# Substitutions in a minibinder against Ostreococcus tauri cysteine dioxygenase

Target, cysteine dioxygenase from Ostreococcus tauri: MSNVTLGDVPRSIENFARRCATRDGEESIVSADGGRPSNGQRAILRAVSHLRLRSADDYAVCAFMLDCGQSIPLHNHPDMCVHMRVLFGRAHVRAFDFVHDNVHSELSTKEATAGNGRRHQARLVFDETVFESGRGGAFTLEPHRCNVHEIRAVTPCAILEVQTPPYAVDGGRDCHYFEEVEQASATEFLLREIGCPDTFECVRFNRHGEFDAYT

Starting minibinder: MFLEEFDMMLSGLPELVQEKRKKGYSREEIHQVIIRYVDKQFAKYFGDDDDFFDDDDFFDDDFWKRYP

The two are predicted to dock like this:
């Protein structure tokens, strides 16, 4: 954040970026063994920031702030449409379609009991840098198109996201995460369902800049 | 206000969605209405200002890294 300048941007974007740059997460830095903080601990504490702007039954609006090198890992939006716009900076987006109904060979009892490791054949259908200017500043996904994607910050960036409908954990629209297992060609992949990666943390704020008690 | 531009940008969204639901719009149609609304509002509040900044000059001055 100290080497990042937003320039002449709207006040709300500046306020969001400044709030995300708060050092509240630095309390975890003092947990370093031996007293001196290290770059590795600073990197672990620089979580992706999430801002909840609106919540309604049939839509939600939020924003993410990512520092250079941070990512929102590969995940889906079951039965949802999501529209995203880059507010500033540059983000690289990769998006996949599942091929067929994602039916695979029957898993072992241990694999089925764990709930992780279900595999899906997938096709890479979007692989571009998106940024705030020009016609490339927005990205839309649908229940059966581009629905599995990842976002990586090329520069410090912020992304506005509109979900219709929102995630619903108890209603069968829960977020699932994936990893790439194999790449058979430029566009053909095998993805495996996993738990939320340990390296992914999200600090959540409400529209007033206060820590959000629920995710 | 902390998020004045976001609040103003999104202020009409609840009424718009309610209006379209009353008219019997499908979920997919309401999604497109929301997209068009957000894109229009985004252009209004965060949109392109080509006359103010030259792309080469602005980005060459490390706008996204450091602003002198």
């Amino acid at each position: 954040m100290s080497n990042v300048t937003l320039g002449d941007v709207p006040r709300s974007i500046e306020n969001f970026a400044r709030r995300c740059a708060t050092r509240d997460g630095e309390e975890s830095i003092v947990s370093a063994d031996g007293g001196r903080p290290s770059n590795g601990q600073r990197a672990i504490l620089r979580a992706v920031s999430h801002l909840r702007l609106r919540s309604a039954d049939d839509y939600a609006v939020c924003a993410f702030m990512l520092d250079c090198g941070q990512s929102i890992p590969l995940h889906n939006h079951p039965d949802m449409c999501v529209h995203m716009r880059v507010l500033f900076g540059r983000a690289h987006v990769r998006a996949f379609d599942f091929v067929h109904d994602n039916v695979h060979s029957e898993l072992s009892t241990k694999e089925a009991t764990a709930g992780n490791g279900r595999r899906h054949q997938a096709r890479l259908v979007f692989d571009e840098t998106v940024f705030e200017s020009g016609r490339g500043g927005a990205f839309t996904l649908e229940p059966h198109r581009c629905n599995v994607h990842e976002i990586r910050a090329v520069t410090p960036c912020a992304i506005l996201e509109v979900q219709t409908p929102p995630y619903a954990v108890d209603g069968g629209r829960d977020c699932h995460y994936f990893e790439e297992v194999e790449q058979a060609s430029a566009t053909e992949f095998l993805l495996r369902e996993i738990g939320c990666p340990d390296t992914f943390e999200c600090v959540r704020f409400n529209r007033h800049g206060e820590f959000d008690a629920y995710t | 206000m902390f998020l004045e531009e976001f609040d103003m940008m999104l202020s009409g969204l609840p009424e718009l969605v309610q209006e379209k639901r009353k008219k019997g719009y499908s979920r997919e149609e309401i999604h497109q209405v929301i997209i068009r609304y957000v894109d229009k509002q985004f252009a209004k509040y965060f949109g392109d200002d080509d006359d103010f900044f030259d792309d080469d000059d602005f980005f060459d001055d490390d706008f996204w890294k450091r602003y002198p």

All structures and binding outcomes described here are computed predictions, not measurements.

## F2S, F59D and Y67N

In the starting design, the first lead, helix 1 residue F2 lies against target N15, F16, R19 and R207 to G209. Binder F59 and Y67 have no consistent contact with the target. Together, the substitutions are predicted to be strongly detrimental to binding. No reliable complex emerges. Removing the F2 ring is a plausible cause, though it is not tested alone.

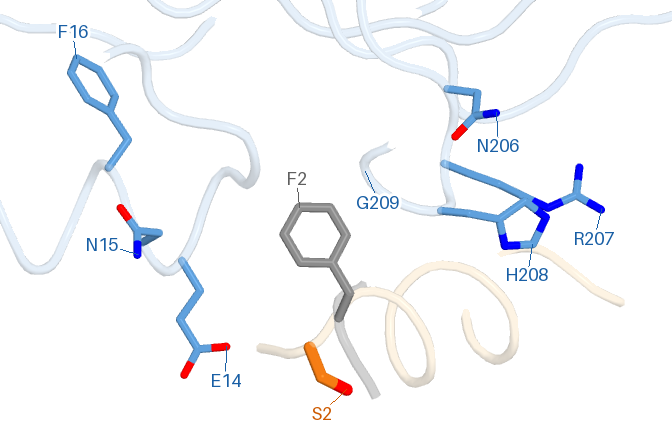
F2S near target N15, F16 and R207, with the old side chain in gray, the new one in orange and target residues in blue. Here and below, any dashes link polar atoms that lie close in one sampled model; the text counts only contacts that most of the models share.

## E5L, F6W and Y45H

In binder helix 1, E5 hydrogen-bonds to target R11 and S12, and F6 touches target S12, I13, L53 and L87. Binder Y45 is not engaged. In this variant, modelled binding is much weaker than in the current lead. Its placement is uncertain. Leucine cannot make the side-chain hydrogen bonds of E5, and tryptophan may be too bulky at position 6.

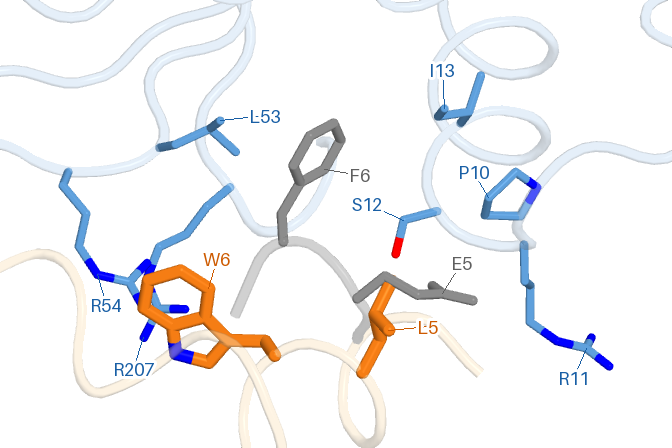
F6W and E5L, laid onto the earlier pose, near target R11, S12, I13 and L53.

## L10Y, V38T and F63A

Binder L10, in helix 1, rests against target L53, R54 and V61, while V38, in helix 2, meets target V162. Binder loop residue F63 has no regular partner. The variant is predicted to bind far more loosely than the current lead. No dependable pose is found. Both interface substitutions bring hydroxyl groups to largely nonpolar strand residues, which may be costly.

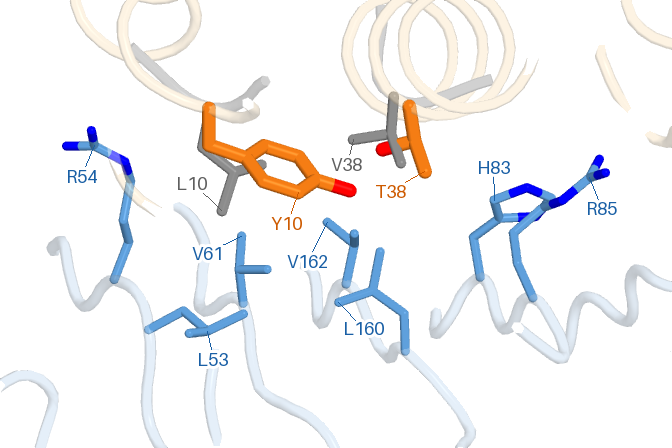
L10Y and V38T near target L53, V61 and V162.

## F6L, R27K and W64F

Binder F6 touches target S12, I13, L53 and L87. Binder R27, in helix 2, hydrogen-bonds to the backbone of target D79 and touches P165, while binder W64 is unengaged. The predicted effect is that binding gets much stronger, and the variant becomes the current lead.

L6 keeps target L53 and L87, whereas K27 and F64 make no lasting contact. The binder repositions, with its F2 leaving target N15, R19 and G209 for L87 and F88. The smaller leucine may let helix 1 settle against the hydrophobic strands, although no substitution can be credited alone.

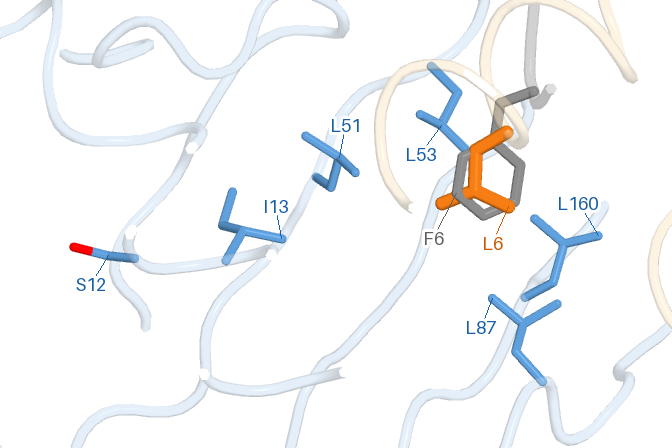
F6L near target I13, L53 and L87.

## L3W, R21K and I34M

In helix 1, binder L3 touches target R207 and H208, and binder R21 forms a salt bridge with target D58. Binder I34, in helix 2, meets target Y59. Relative to the current lead, the set is predicted to be detrimental to binding.

W3 lies against target H208 and G209, K21 keeps the salt bridge, and M34 adds target V162. The binder moves, and its D39 loses packing against target H83. Accommodating the large indole may be responsible.

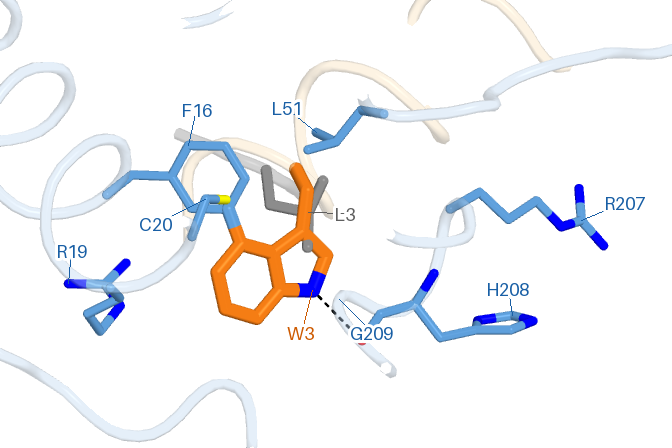
L3W near target R207, H208 and G209.

## L10F, P14W and D48Q

Binder L10 contacts target L53, R54 and V61, with a backbone hydrogen bond to R54. Further along helix 1, P14 grazes target R54 and Y59, while binder loop residue D48 has no stable partner. Computed binding is much weaker than in the current lead. The complex cannot be placed reliably. As with L10Y, an aromatic ring may not fit at position 10, and W14 adds bulk nearby.

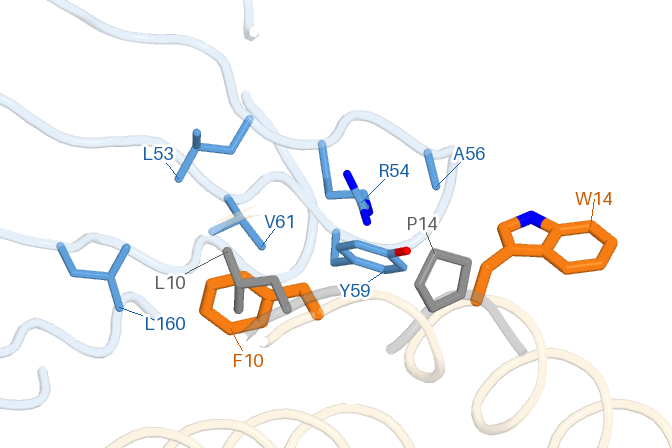
L10F and P14W near target L53, R54, Y59 and V61.

## M1S and D39E

The binder's terminal M1 touches target E14. Its D39, in helix 2, lies against and hydrogen-bonds to target H83, and forms a salt bridge with target R85. This variant is predicted to bind more tightly and replaces the current lead.

S1 only brushes target E14, and E39 keeps the interactions of the aspartate. The binder adjusts, and its L3 leaves target H208. The longer glutamate may reach its partners more comfortably, but the contacts alone do not explain the gain.

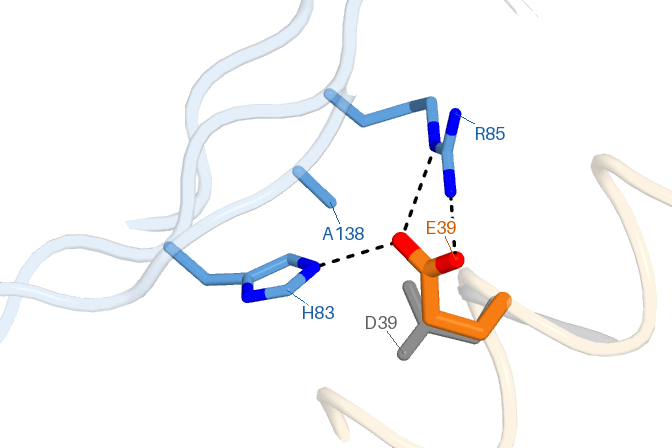
D39E near target H83 and R85.

## L3E and H31R

Binder L3 now rests on target L51. Binder H31, in helix 2, touches target C81 and T164 and hydrogen-bonds to the latter. The expected effect is that binding gets weaker.

R31 preserves the histidine's contacts. E3 touches target I13 and L51 but sits close to the like charge of target E14. In the altered pose, binder D7 gains packing against target R207, while binder F2 loses target L87. Repulsion and an acid on a nonpolar patch may both contribute.

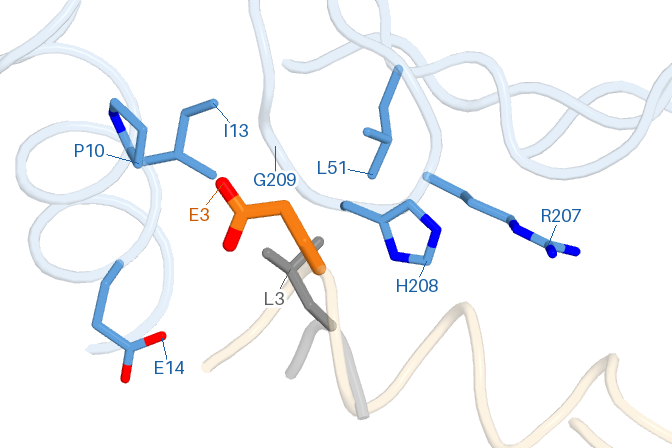
L3E near target I13, E14 and L51.

## P14E, H31R and F64W

Binder P14 lightly contacts target R54 and Y59, H31 engages target C81 and T164, and F64 stays off the interface. The combination is predicted to be strongly detrimental relative to the current lead. No convincing arrangement results. R31 and W64 have each appeared in well-defined complexes, so suspicion falls on P14E, which may alter the shape of helix 1.

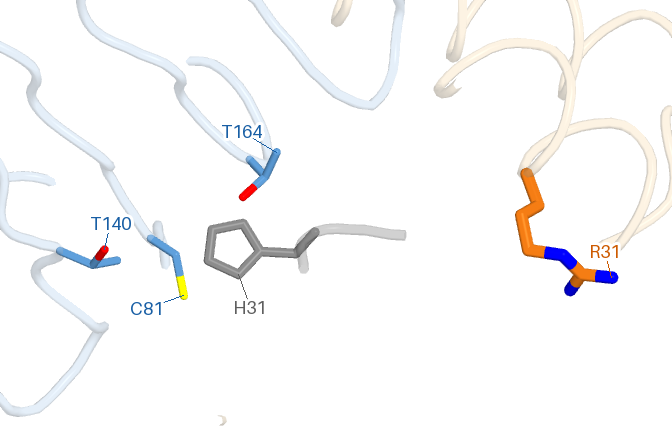
H31R, laid onto the earlier pose, near target C81, T140 and T164.

## L3E, F52D and R66K

Binder L3 contacts target L51, whereas loop residues F52 and R66 of the binder have no persistent partners. Predicted binding is far weaker than in the current lead.

E3 now forms a salt bridge with target R19 and touches L51 and G209, while D52 and K66 remain unengaged. Binder F2 trades target L87 for S12 and A158, D7 adds packing against target R207, and L10 loses it against target R54. Both L3E variants separate F2 from L87, suggesting that the acid disturbs hydrophobic packing even when it finds a partner.

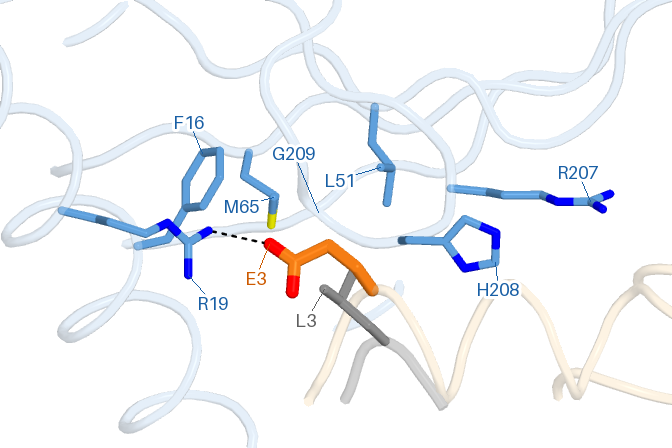
L3E near target R19, L51 and G209.

## L3I, D7N and E39L

Binder L3 touches target L51. D7, in helix 1, forms salt bridges with target R54 and R207 and a backbone hydrogen bond to R54, while binder E39 engages target H83 and R85. The variant is expected to bind much more loosely than the current lead. Its pose is unresolved. Neutralizing both acids probably leaves the target arginines without their partners.

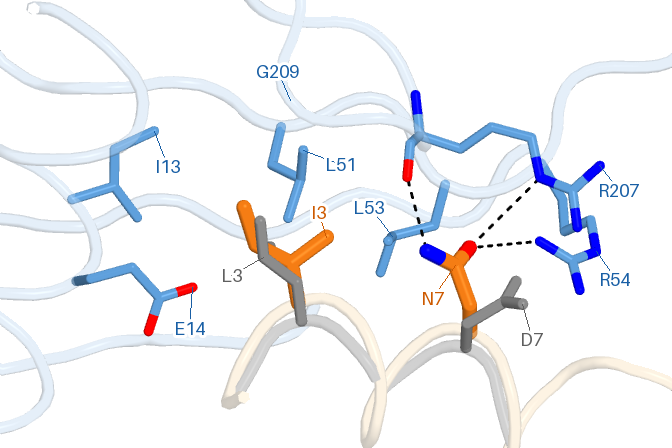
L3I and D7N near target L51, R54 and R207.

## F2P, L6F and I34F

Binder F2 sits against target A17, M65, L87 and F88, L6 against target L53, and I34 against target Y59 and V162. The modelled effect is that binding gets much weaker. No trustworthy complex forms. Proline removes a well-packed ring, and the added phenylalanines may crowd sites suited to aliphatic side chains.

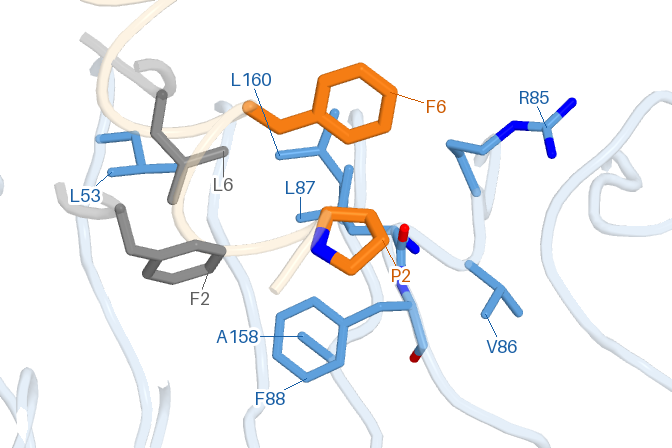
F2P and L6F, laid onto the earlier pose, near target L53, L87 and F88.

## L6K and V17P

In helix 1, binder L6 meets target L53, and binder V17 meets target Y59. The pair is predicted to be highly detrimental to binding. The binder has no well-defined position. Lysine would put a charge on a hydrophobic surface, and proline may distort the helix.

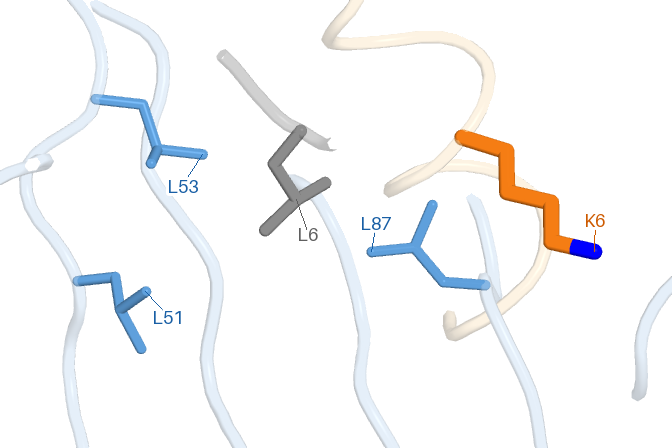
L6K, laid onto the earlier pose, near target L51, L53 and L87.

## D7E, I35Q and F42D

Binder D7 bridges target R54 and R207. In helix 2, binder I35 touches target H83, and F42 lies against target R85 and L87. Modelled binding is weaker than in the current lead.

Q35 hydrogen-bonds to target T164 and the V162 backbone, and D42 pairs with target H83 and R85. E7, however, loses both salt bridges. As the binder shifts, its F2 leaves target M65, and its L6 and L10 leave target L53. The new polar bonds and some fresh packing elsewhere apparently do not offset these losses.

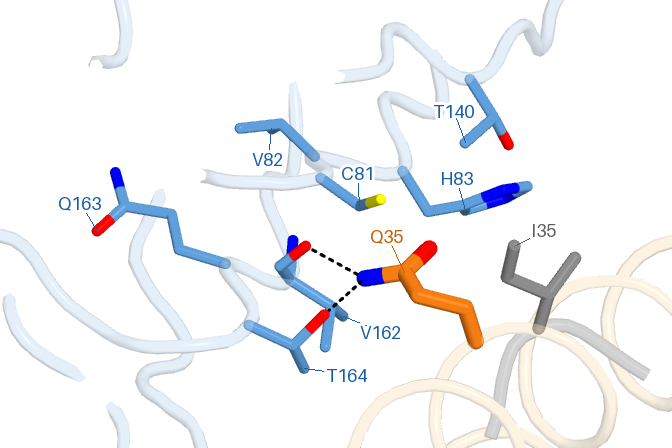
I35Q near target C81, V162 and T164.

## D7S, H31K and E39D

Binder D7 pairs with target R54 and R207, H31 with target C81 and T164, and E39 with target H83 and R85. The variant is computed to bind far more loosely than the current lead.

It docks differently: S7 meets target H83, K31 meets target L51 and F205, and D39 takes over target R54 and R207. This exchange suggests that the acid at position 7 helps orient the binder.

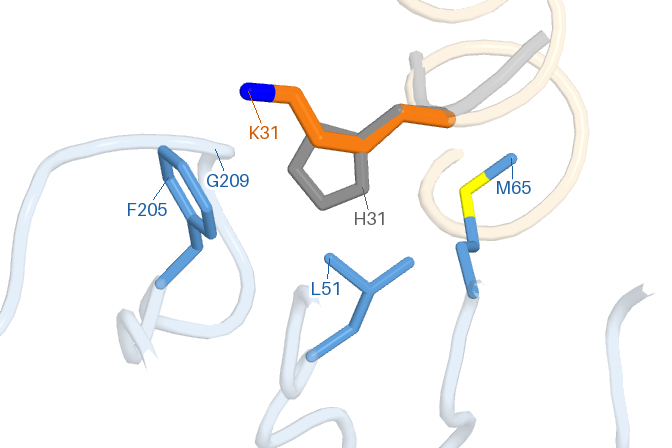
H31K, with the old binder laid onto the new pose, near target L51 and F205.

## D7Q, L13A and D51A

Binder D7 holds target R54 and R207, L13 in helix 1 touches target Y59, and binder loop residue D51 is unengaged. The predicted effect is that binding gets much weaker. No credible pose is obtained. Glutamine cannot form the salt bridges, and alanine probably offers target Y59 too little surface.

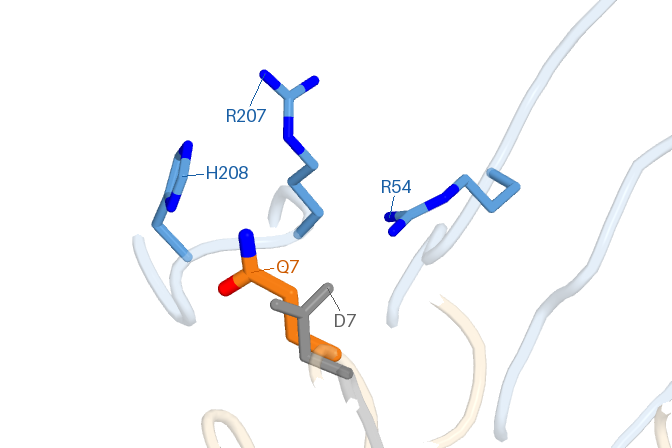
D7Q near target R54, R207 and H208.

## Final design

The best design carries M1S, F6L, R27K, D39E and W64F. It has a confidently modelled interface and is predicted to bind far better than the start.

Final sequence: SFLEELDMMLSGLPELVQEKRKKGYSKEEIHQVIIRYVEKQFAKYFGDDDDFFDDDDFFDDDFFKRYP

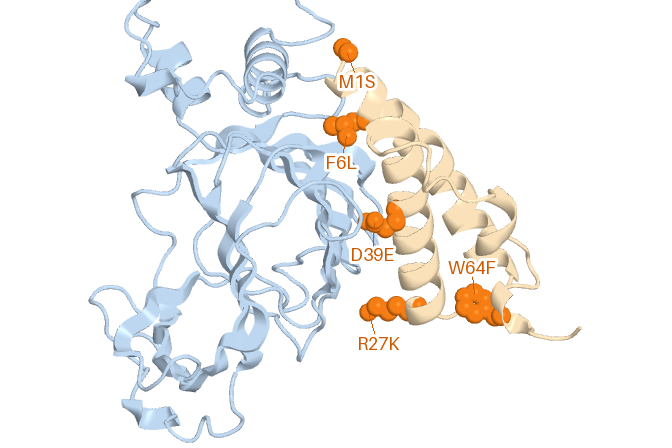
The final complex, with the target in pale blue, the binder in pale orange and side chains that differ from the start as orange spheres.

## What the predictions favor

The predictions favor two binder helices laying hydrophobic side chains across the target's strands and nearby Y59. In helix 1, F2 covers target A17, M65, L87 and F88, leucines 3, 6 and 10 cover target L51, L53 and V61, and L13 and V17 meet target Y59. In helix 2, I34 meets target Y59 and V162, I35 meets target H83, and F42 and F46 meet target L87.

Polar residues complete the interface. Aspartate is favored at binder position 7 for target R54 and R207, since every variant replacing it, even with glutamate, fares worse. The leading design also uses E39 for target H83 and R85, R21 for target D58, and H31 for target T164.

The predictions argue against losing the ring at binder position 2, placing aromatics at 3, 6 or 10, adding charge at 3 or 6, and introducing new prolines into helix 1. Because every variant combines substitutions, these preferences are inferences rather than isolated effects.